# Reading the interface between a minibinder and an ankyrin repeat protein

The starting design is a 63-residue minibinder that lays two helices against an ankyrin repeat domain-containing protein from Alphaproteobacteria. Helix 1 supplies most of the nonpolar packing, while helix 2 makes mainly hydrogen bonds and charged contacts.

Target sequence: MKELDHMPFPDWFRSLLPRRDPQPKGEVTEAIRDRAGRTELMNAVVDGDDARVRRLLDDGAEPDDVDKAGWCALHFAAQECSEKMVKMLVKAGANLELREKYGNTPLWRAVSNYRGGAEVISTLLEVGANPDAENKSGVSPREMANTIANYDTAKFFENY

Starting binder sequence: SEKERKLKILLKMAVHYTIMFNGQVKEVEEAVEDGGEKLPEKLENLRQVIWDMIFVAKSIAAL

The two are predicted to dock like this:
Amino acid sequence: MKELDHMPFPDWFRSLLPRRDPQPKGEVTEAIRDRAGRTELMNAVVDGDDARVRRLLDDGAEPDDVDKAGWCALHFAAQECSEKMVKMLVKAGANLELREKYGNTPLWRAVSNYRGGAEVISTLLEVGANPDAENKSGVSPREMANTIANYDTAKFFENY
Amino acid sequence: SEKERKLKILLKMAVHYTIMFNGQVKEVEEAVEDGGEKLPEKLENLRQVIWDMIFVAKSIAAL
Repeated sequence: MKELDHMPFPDWFRSLLPRRDPQPKGEVTEAIRDRAGRTELMNAVVDGDDARVRRLLDDGAEPDDVDKAGWCALHFAAQECSEKMVKMLVKAGANLELREKYGNTPLWRAVSNYRGGAEVISTLLEVGANPDAENKSGVSPREMANTIANYDTAKFFENY
Repeated sequence: SEKERKLKILLKMAVHYTIMFNGQVKEVEEAVEDGGEKLPEKLENLRQVIWDMIFVAKSIAAL
């Protein structure tokens, strides 16, 4: 069913699902998207609107939707260096390893955009983001951190 | 050697950022054609890639 309950769930489980007129919650539905393919969740992250992000996730917004460039909400949160956004998305089950069109993971974006706040890189590593996930050019977040002479991000990888 | 290993990685990053730069220029052009609402965002993304390319060049110079 392209409402919530068309995966093969047992009937007893279906009876526990919340009713929603007209859209069942938790069903895989296409989110409304702008011209770049961004969902409302992605735009709320880009806008820095914590309350809207929280409401959208509570209402069942899919954290793993991607825009036309392959960016998920977690990519945007990592690029914005927002630990709070990263934590909300991870709690909602966001995939840590989605790759945008250049092959960069959210961790790669966090290292690339690091500006002296440690929390996003550390948070992603602590929840299991792969430090060795190479982009399409064969460069991993760890390799970038150990090679680029802008900020000392290599220290965050020492225990991973 | 360690310098040779770092240089190989830096060259890969240089290629990577060149590809991203070309893509970001195209996105800026598209934002202009679309009435400019997203233009500030696309210009910031382009500026970031240019700074990343500068840091690659600085890293090569430091070898």

All structures and outcomes here are computed rather than measured, with each effect judged by comparing predicted interfaces. Each variant makes one change to the template, meaning the best design so far.

## The middle of helix 1

What happens when the binder's His16 becomes tyrosine? H16Y ranks lower than the starting design. Histidine lies against the target's Tyr102 and Trp108 and hydrogen-bonds to Asn104, Asn135 and Ser137. The variant cannot be placed reliably, but a longer ring without histidine's nitrogens probably cannot serve the same polar partners.

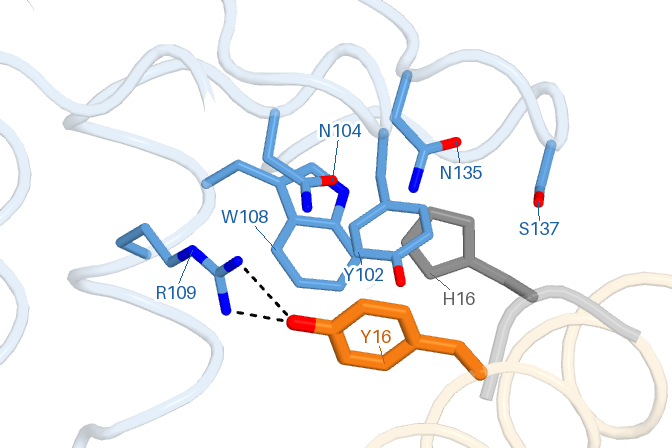
H16Y among target residues including Tyr102, Asn104, Trp108 and Asn135, with the old side chain gray, the new one orange and the target blue. Each close-up shows one of several predicted models, with close polar atoms joined by dashes; the discussion ignores those that don't recur across predictions.

One turn earlier, how does K12N fare? It is a poorer predicted binder. The binder's Lys12 rests on the target's Val139, presumably through its hydrocarbon stem, which short, polar asparagine would struggle to imitate. The variant's own pose is uncertain.

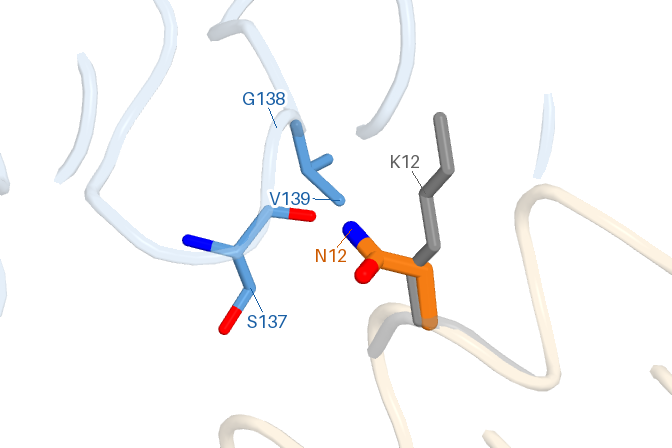
K12N laid onto the template's pose, beside target Ser137, Gly138 and Val139.

## The middle of helix 2

What does D52S do on the other helix? The variant ranks far higher and becomes the template. The binder's Asp52 hydrogen-bonds to the target's Ser112, whereas serine only grazes Ser112 and Arg115. The gains appear elsewhere: binder Met20 now meets target Trp108, and binder Phe55 meets target Arg115 and Tyr151.

A carboxylate is costly to strip of water, so a small, neutral residue may let both helices settle more snugly. A change can matter through what it allows other residues to do.

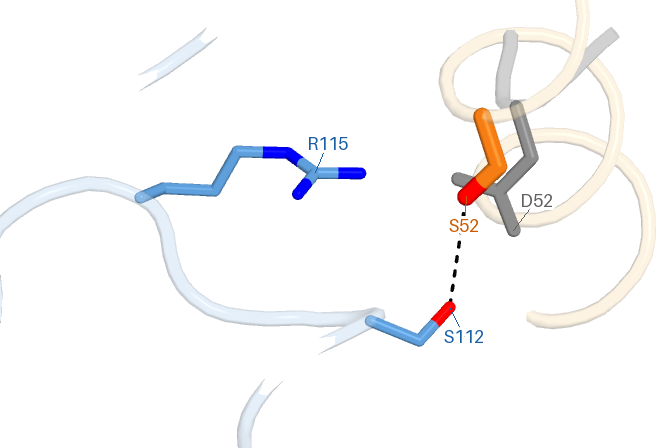
D52S beside target Ser112 and Arg115.

## Around the target's Thr147 and Ile148

Two turns further along, what comes of S59R? This is a far poorer predicted binder than the new template. The binder's Ser59 hydrogen-bonds to the backbone of the target's Ala149. Arginine gives up that bond and merely brushes Thr147 and Ile148, while binder Phe55 loses target Arg115 and Tyr151. The long side chain seems to unseat this end of the helix.

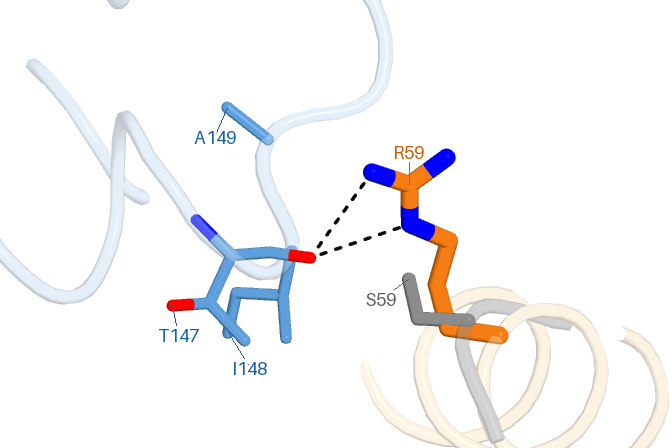
S59R beside target Thr147, Ile148 and Ala149.

Helix 1 reaches the same patch, so how does L10F compare? It ranks far lower. The binder's Leu10 sits against the target's Thr147, and with phenylalanine no dependable pose emerges. The rigid ring may be too bulky for the space that leucine occupies.

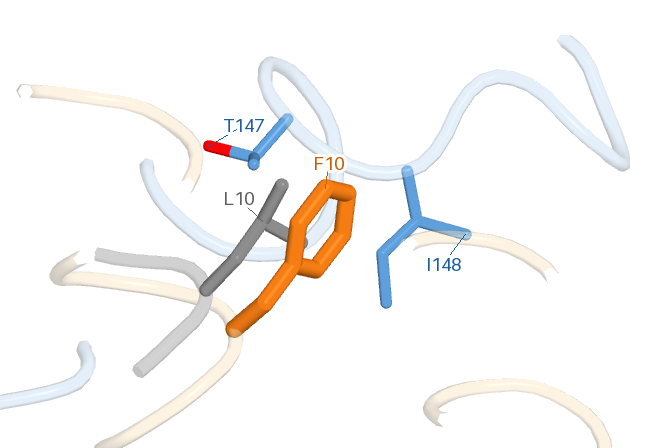
L10F beside target Thr147 and Ile148.

Back on helix 2, what about S59H? The variant falls far below the template. Histidine retains the bond to the target's Ala149 backbone and adds packing against Ile148, and binder Asp34 gains contact with target Arg35. Yet binder Phe55 again leaves target Arg115, which suggests that keeping the hydrogen bond does not make up for extra bulk.

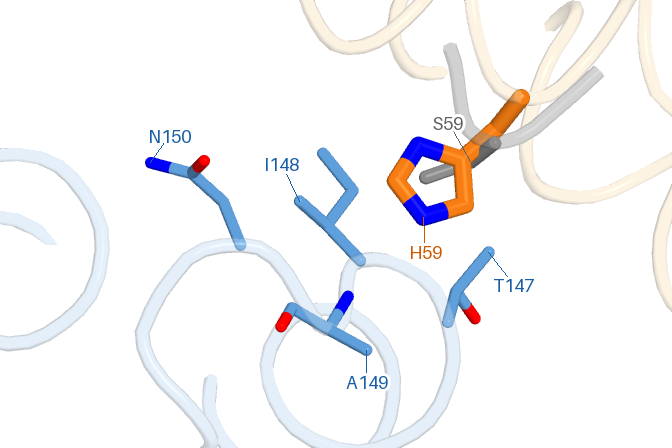
S59H beside target Thr147, Ile148, Ala149 and Asn150.

## Facing the target's Trp108

How does the interface respond to Y17T? The result is a far poorer predicted binder. In the template, Tyr17 lies against the target's Trp108 and hydrogen-bonds to Ser112. Threonine holds no lasting contact, probably because it is too short, and binder Phe55 loses target Arg115 and Tyr151 too. Tyr17 may therefore help to position the other helix.

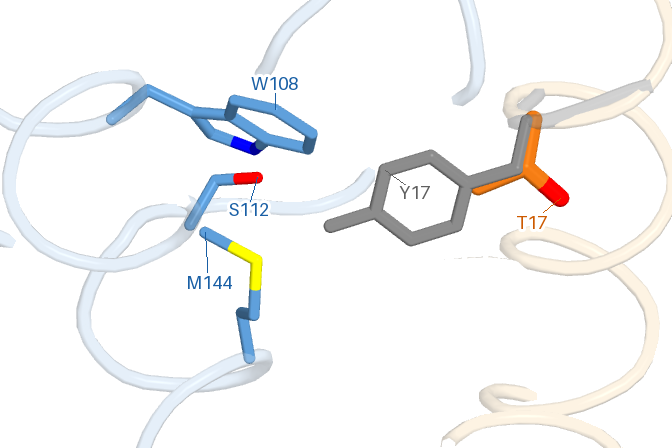
Y17T with target Trp108, Ser112 and Met144.

## The charged end of helix 2

The binder's Lys38 lies near both a negative and a positive target residue, so which way does K38A go? It ranks lower. Alanine removes a possible repulsion from the target's Arg38, but also the salt bridge to the target's Asp34, and binder Met20 slips off target Trp108. The attraction appears to outweigh the repulsion.

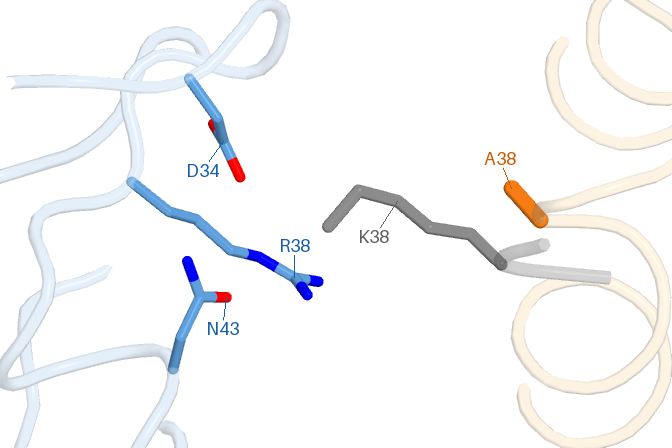
K38A near target Asp34, Arg38 and Asn43.

And with a larger nonpolar side chain, in K38L? This too is a poorer predicted binder than the template. Leucine finds no stable partner, although binder Glu41 and Gln48 gain packing against target Arg38 and Gln79, respectively. Both replacements lack the salt bridge, pointing to charge as lysine's likely contribution.

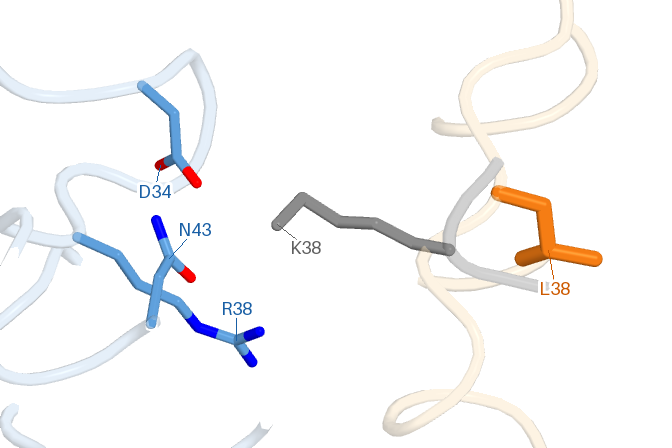
K38L near target Asp34, Arg38 and Asn43.

## Across the nonpolar surface

The binder's Val56 only skims the target's Ile148, so what follows from V56W? The variant ranks far lower. It has no trustworthy pose from which to read new contacts, but crowding is a plausible cause. A light contact need not mean that there is room for tryptophan.

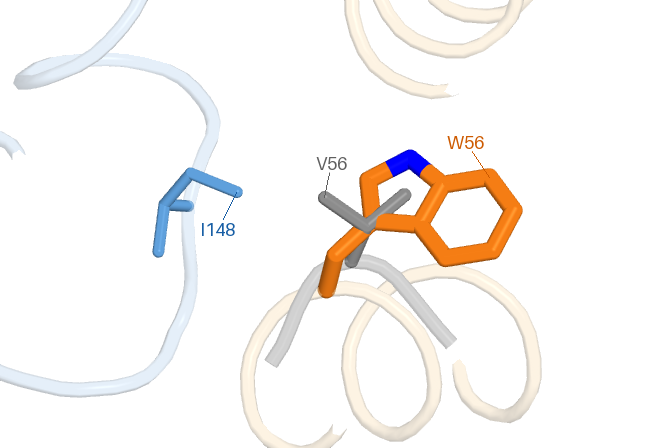
V56W laid onto the template's pose, beside target Ile148.

Opposite the target's Trp108, what does Y17L bring? It gives a far poorer predicted binder. Leucine keeps neither tyrosine's packing against Trp108 nor its bond to target Ser112, and binder Phe55 parts from target Arg115. Taken with threonine, this suggests that the site needs tyrosine's reach, though neither variant separates the role of the ring from that of the hydroxyl.

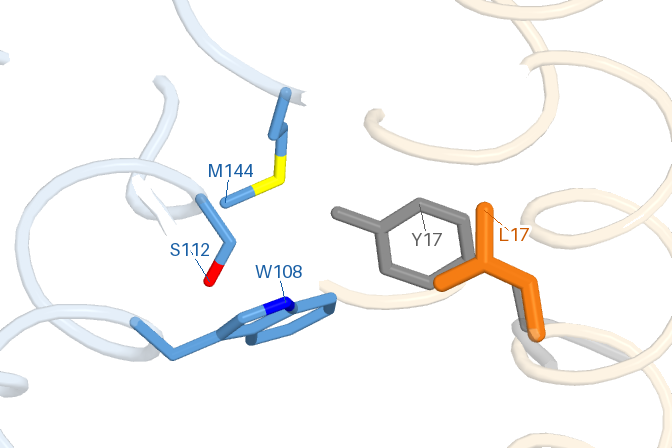
Y17L with target Trp108, Ser112 and Met144.

Since the binder's Lys12 faces a valine, how does the nonpolar change K12V do? It ranks far below the template, and its placement is unreliable. Valine, like asparagine, may be too short to reach the target's Val139. Both also favor helices less than lysine does, which offers a second possible explanation.

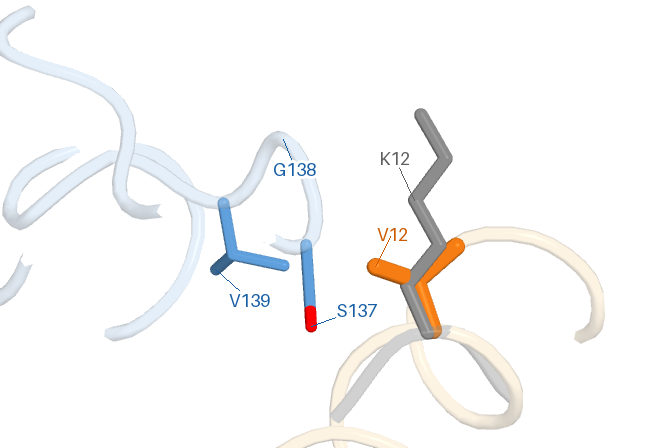
K12V laid onto the template's pose, beside target Ser137, Gly138 and Val139.

What if S59F sets a phenyl ring by the target's Ile148? Predicted binding is far poorer. Phenylalanine touches Ile148 and Asn150, but the bond to the Ala149 backbone disappears, and binder Phe55 loses target Arg115 and Asn150. Arginine, histidine and phenylalanine all break the contact between Phe55 and Arg115, so size is the likely common problem.

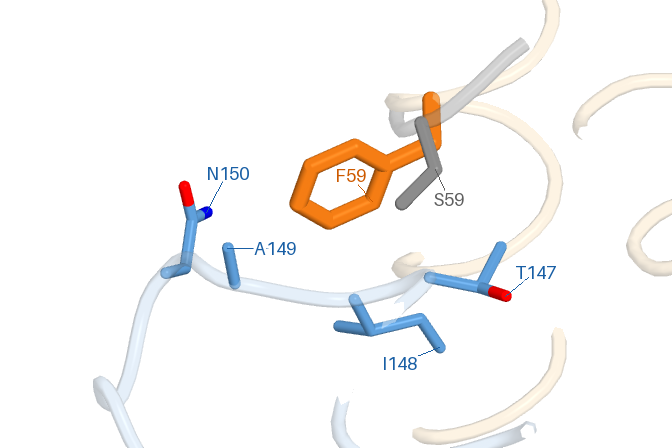
S59F beside target Thr147, Ile148, Ala149 and Asn150.

How does a polar ring behave on helix 1, in L10H? The variant ranks lower. Histidine keeps leucine's contact with target Thr147 and adds Ile148, while binder Lys6 and Ser59 gain packing against Thr147 and Ile148, respectively. These added contacts do not explain the drop. Perhaps either ring, histidine's or phenylalanine's, fits less comfortably than leucine.

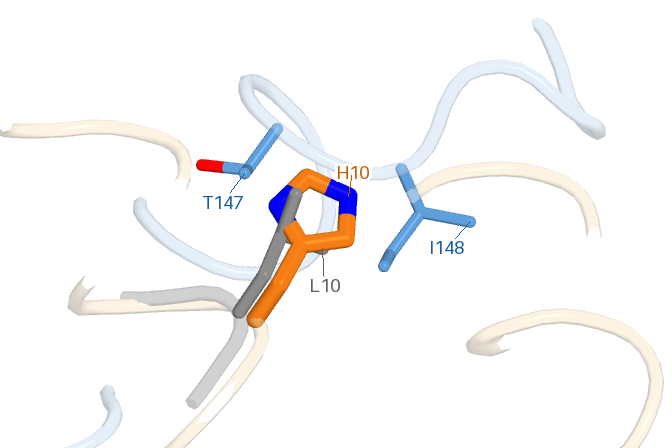
L10H beside target Thr147 and Ile148.

## Along helix 1

The binder's Gln24 has no consistent contact with the target, so what is the effect of Q24A? It makes a better predicted binder and becomes the template, carrying D52S with it. Alanine has no regular target partner either, so the contacts offer no explanation. Its strong preference for helices may steady helix 1.

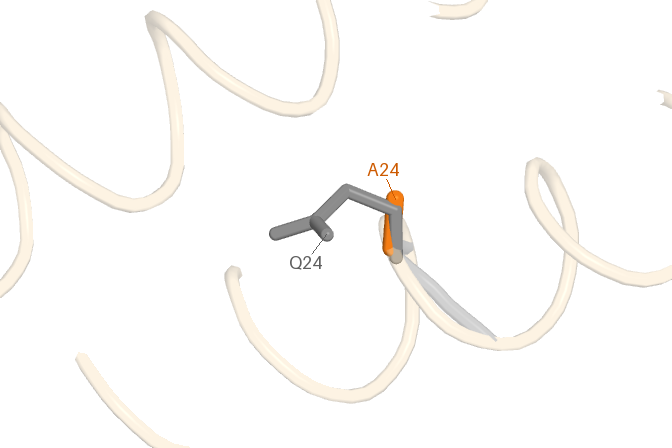
Q24A with the earlier binder laid onto the new pose and no target residue close enough to draw.

What happens when M13L puts a branched side chain in place of methionine? The variant ranks about the same, and the template keeps Met13. Leucine preserves the packing against target Val139, Met144 and Ile148 and adds Trp108, while binder Gln48 moves its hydrogen bond from target Arg115 to Asn113. This patch appears to accept either of these similarly sized nonpolar residues.

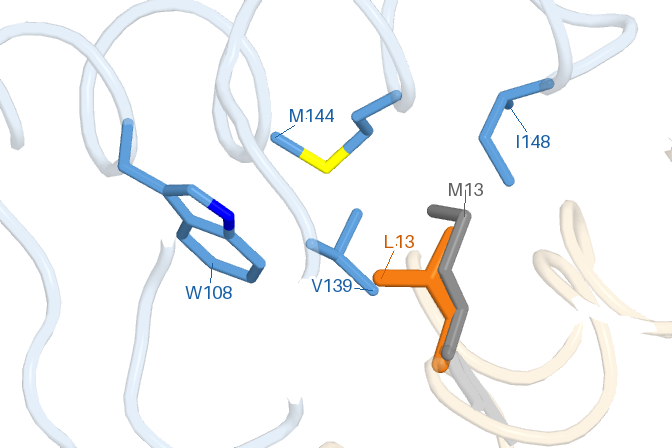
M13L among target Trp108, Val139, Met144 and Ile148.

## The whole interface

The best design in the series carries D52S and Q24A. It ranks far higher than the starting design, and its interface is predicted with confidence.

Final binder sequence: SEKERKLKILLKMAVHYTIMFNGAVKEVEEAVEDGGEKLPEKLENLRQVIWSMIFVAKSIAAL

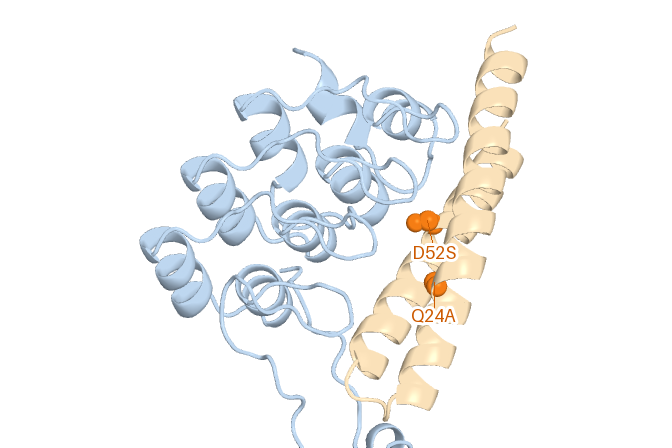
The final complex, with the target pale blue, the binder pale orange and the side chains changed by D52S and Q24A as orange spheres.

On helix 1, the predictions favor His16 for its hydrogen bonds to target Asn104, Asn135 and Ser137, and Tyr17 for reaching target Trp108 and Ser112. Around these, they favor the long Lys12 over target Val139, Leu10 against target Thr147, and methionine or leucine at position 13. Away from the target, alanine is preferred to glutamine at position 24.

On helix 2, they favor the positive Lys38 opposite target Asp34, and small serines at positions 52 and 59, which in the final model bond to target Ser112 and the Ala149 backbone. Between the serines, Phe55 spreads over target Arg115, Ile148, Asn150 and Tyr151, though no variant tests it directly. The predictions argue against shortening binder residues 12 and 17, removing the charge at 38, placing aspartate at 52, or adding bulky side chains at 10, 16, 56 and 59.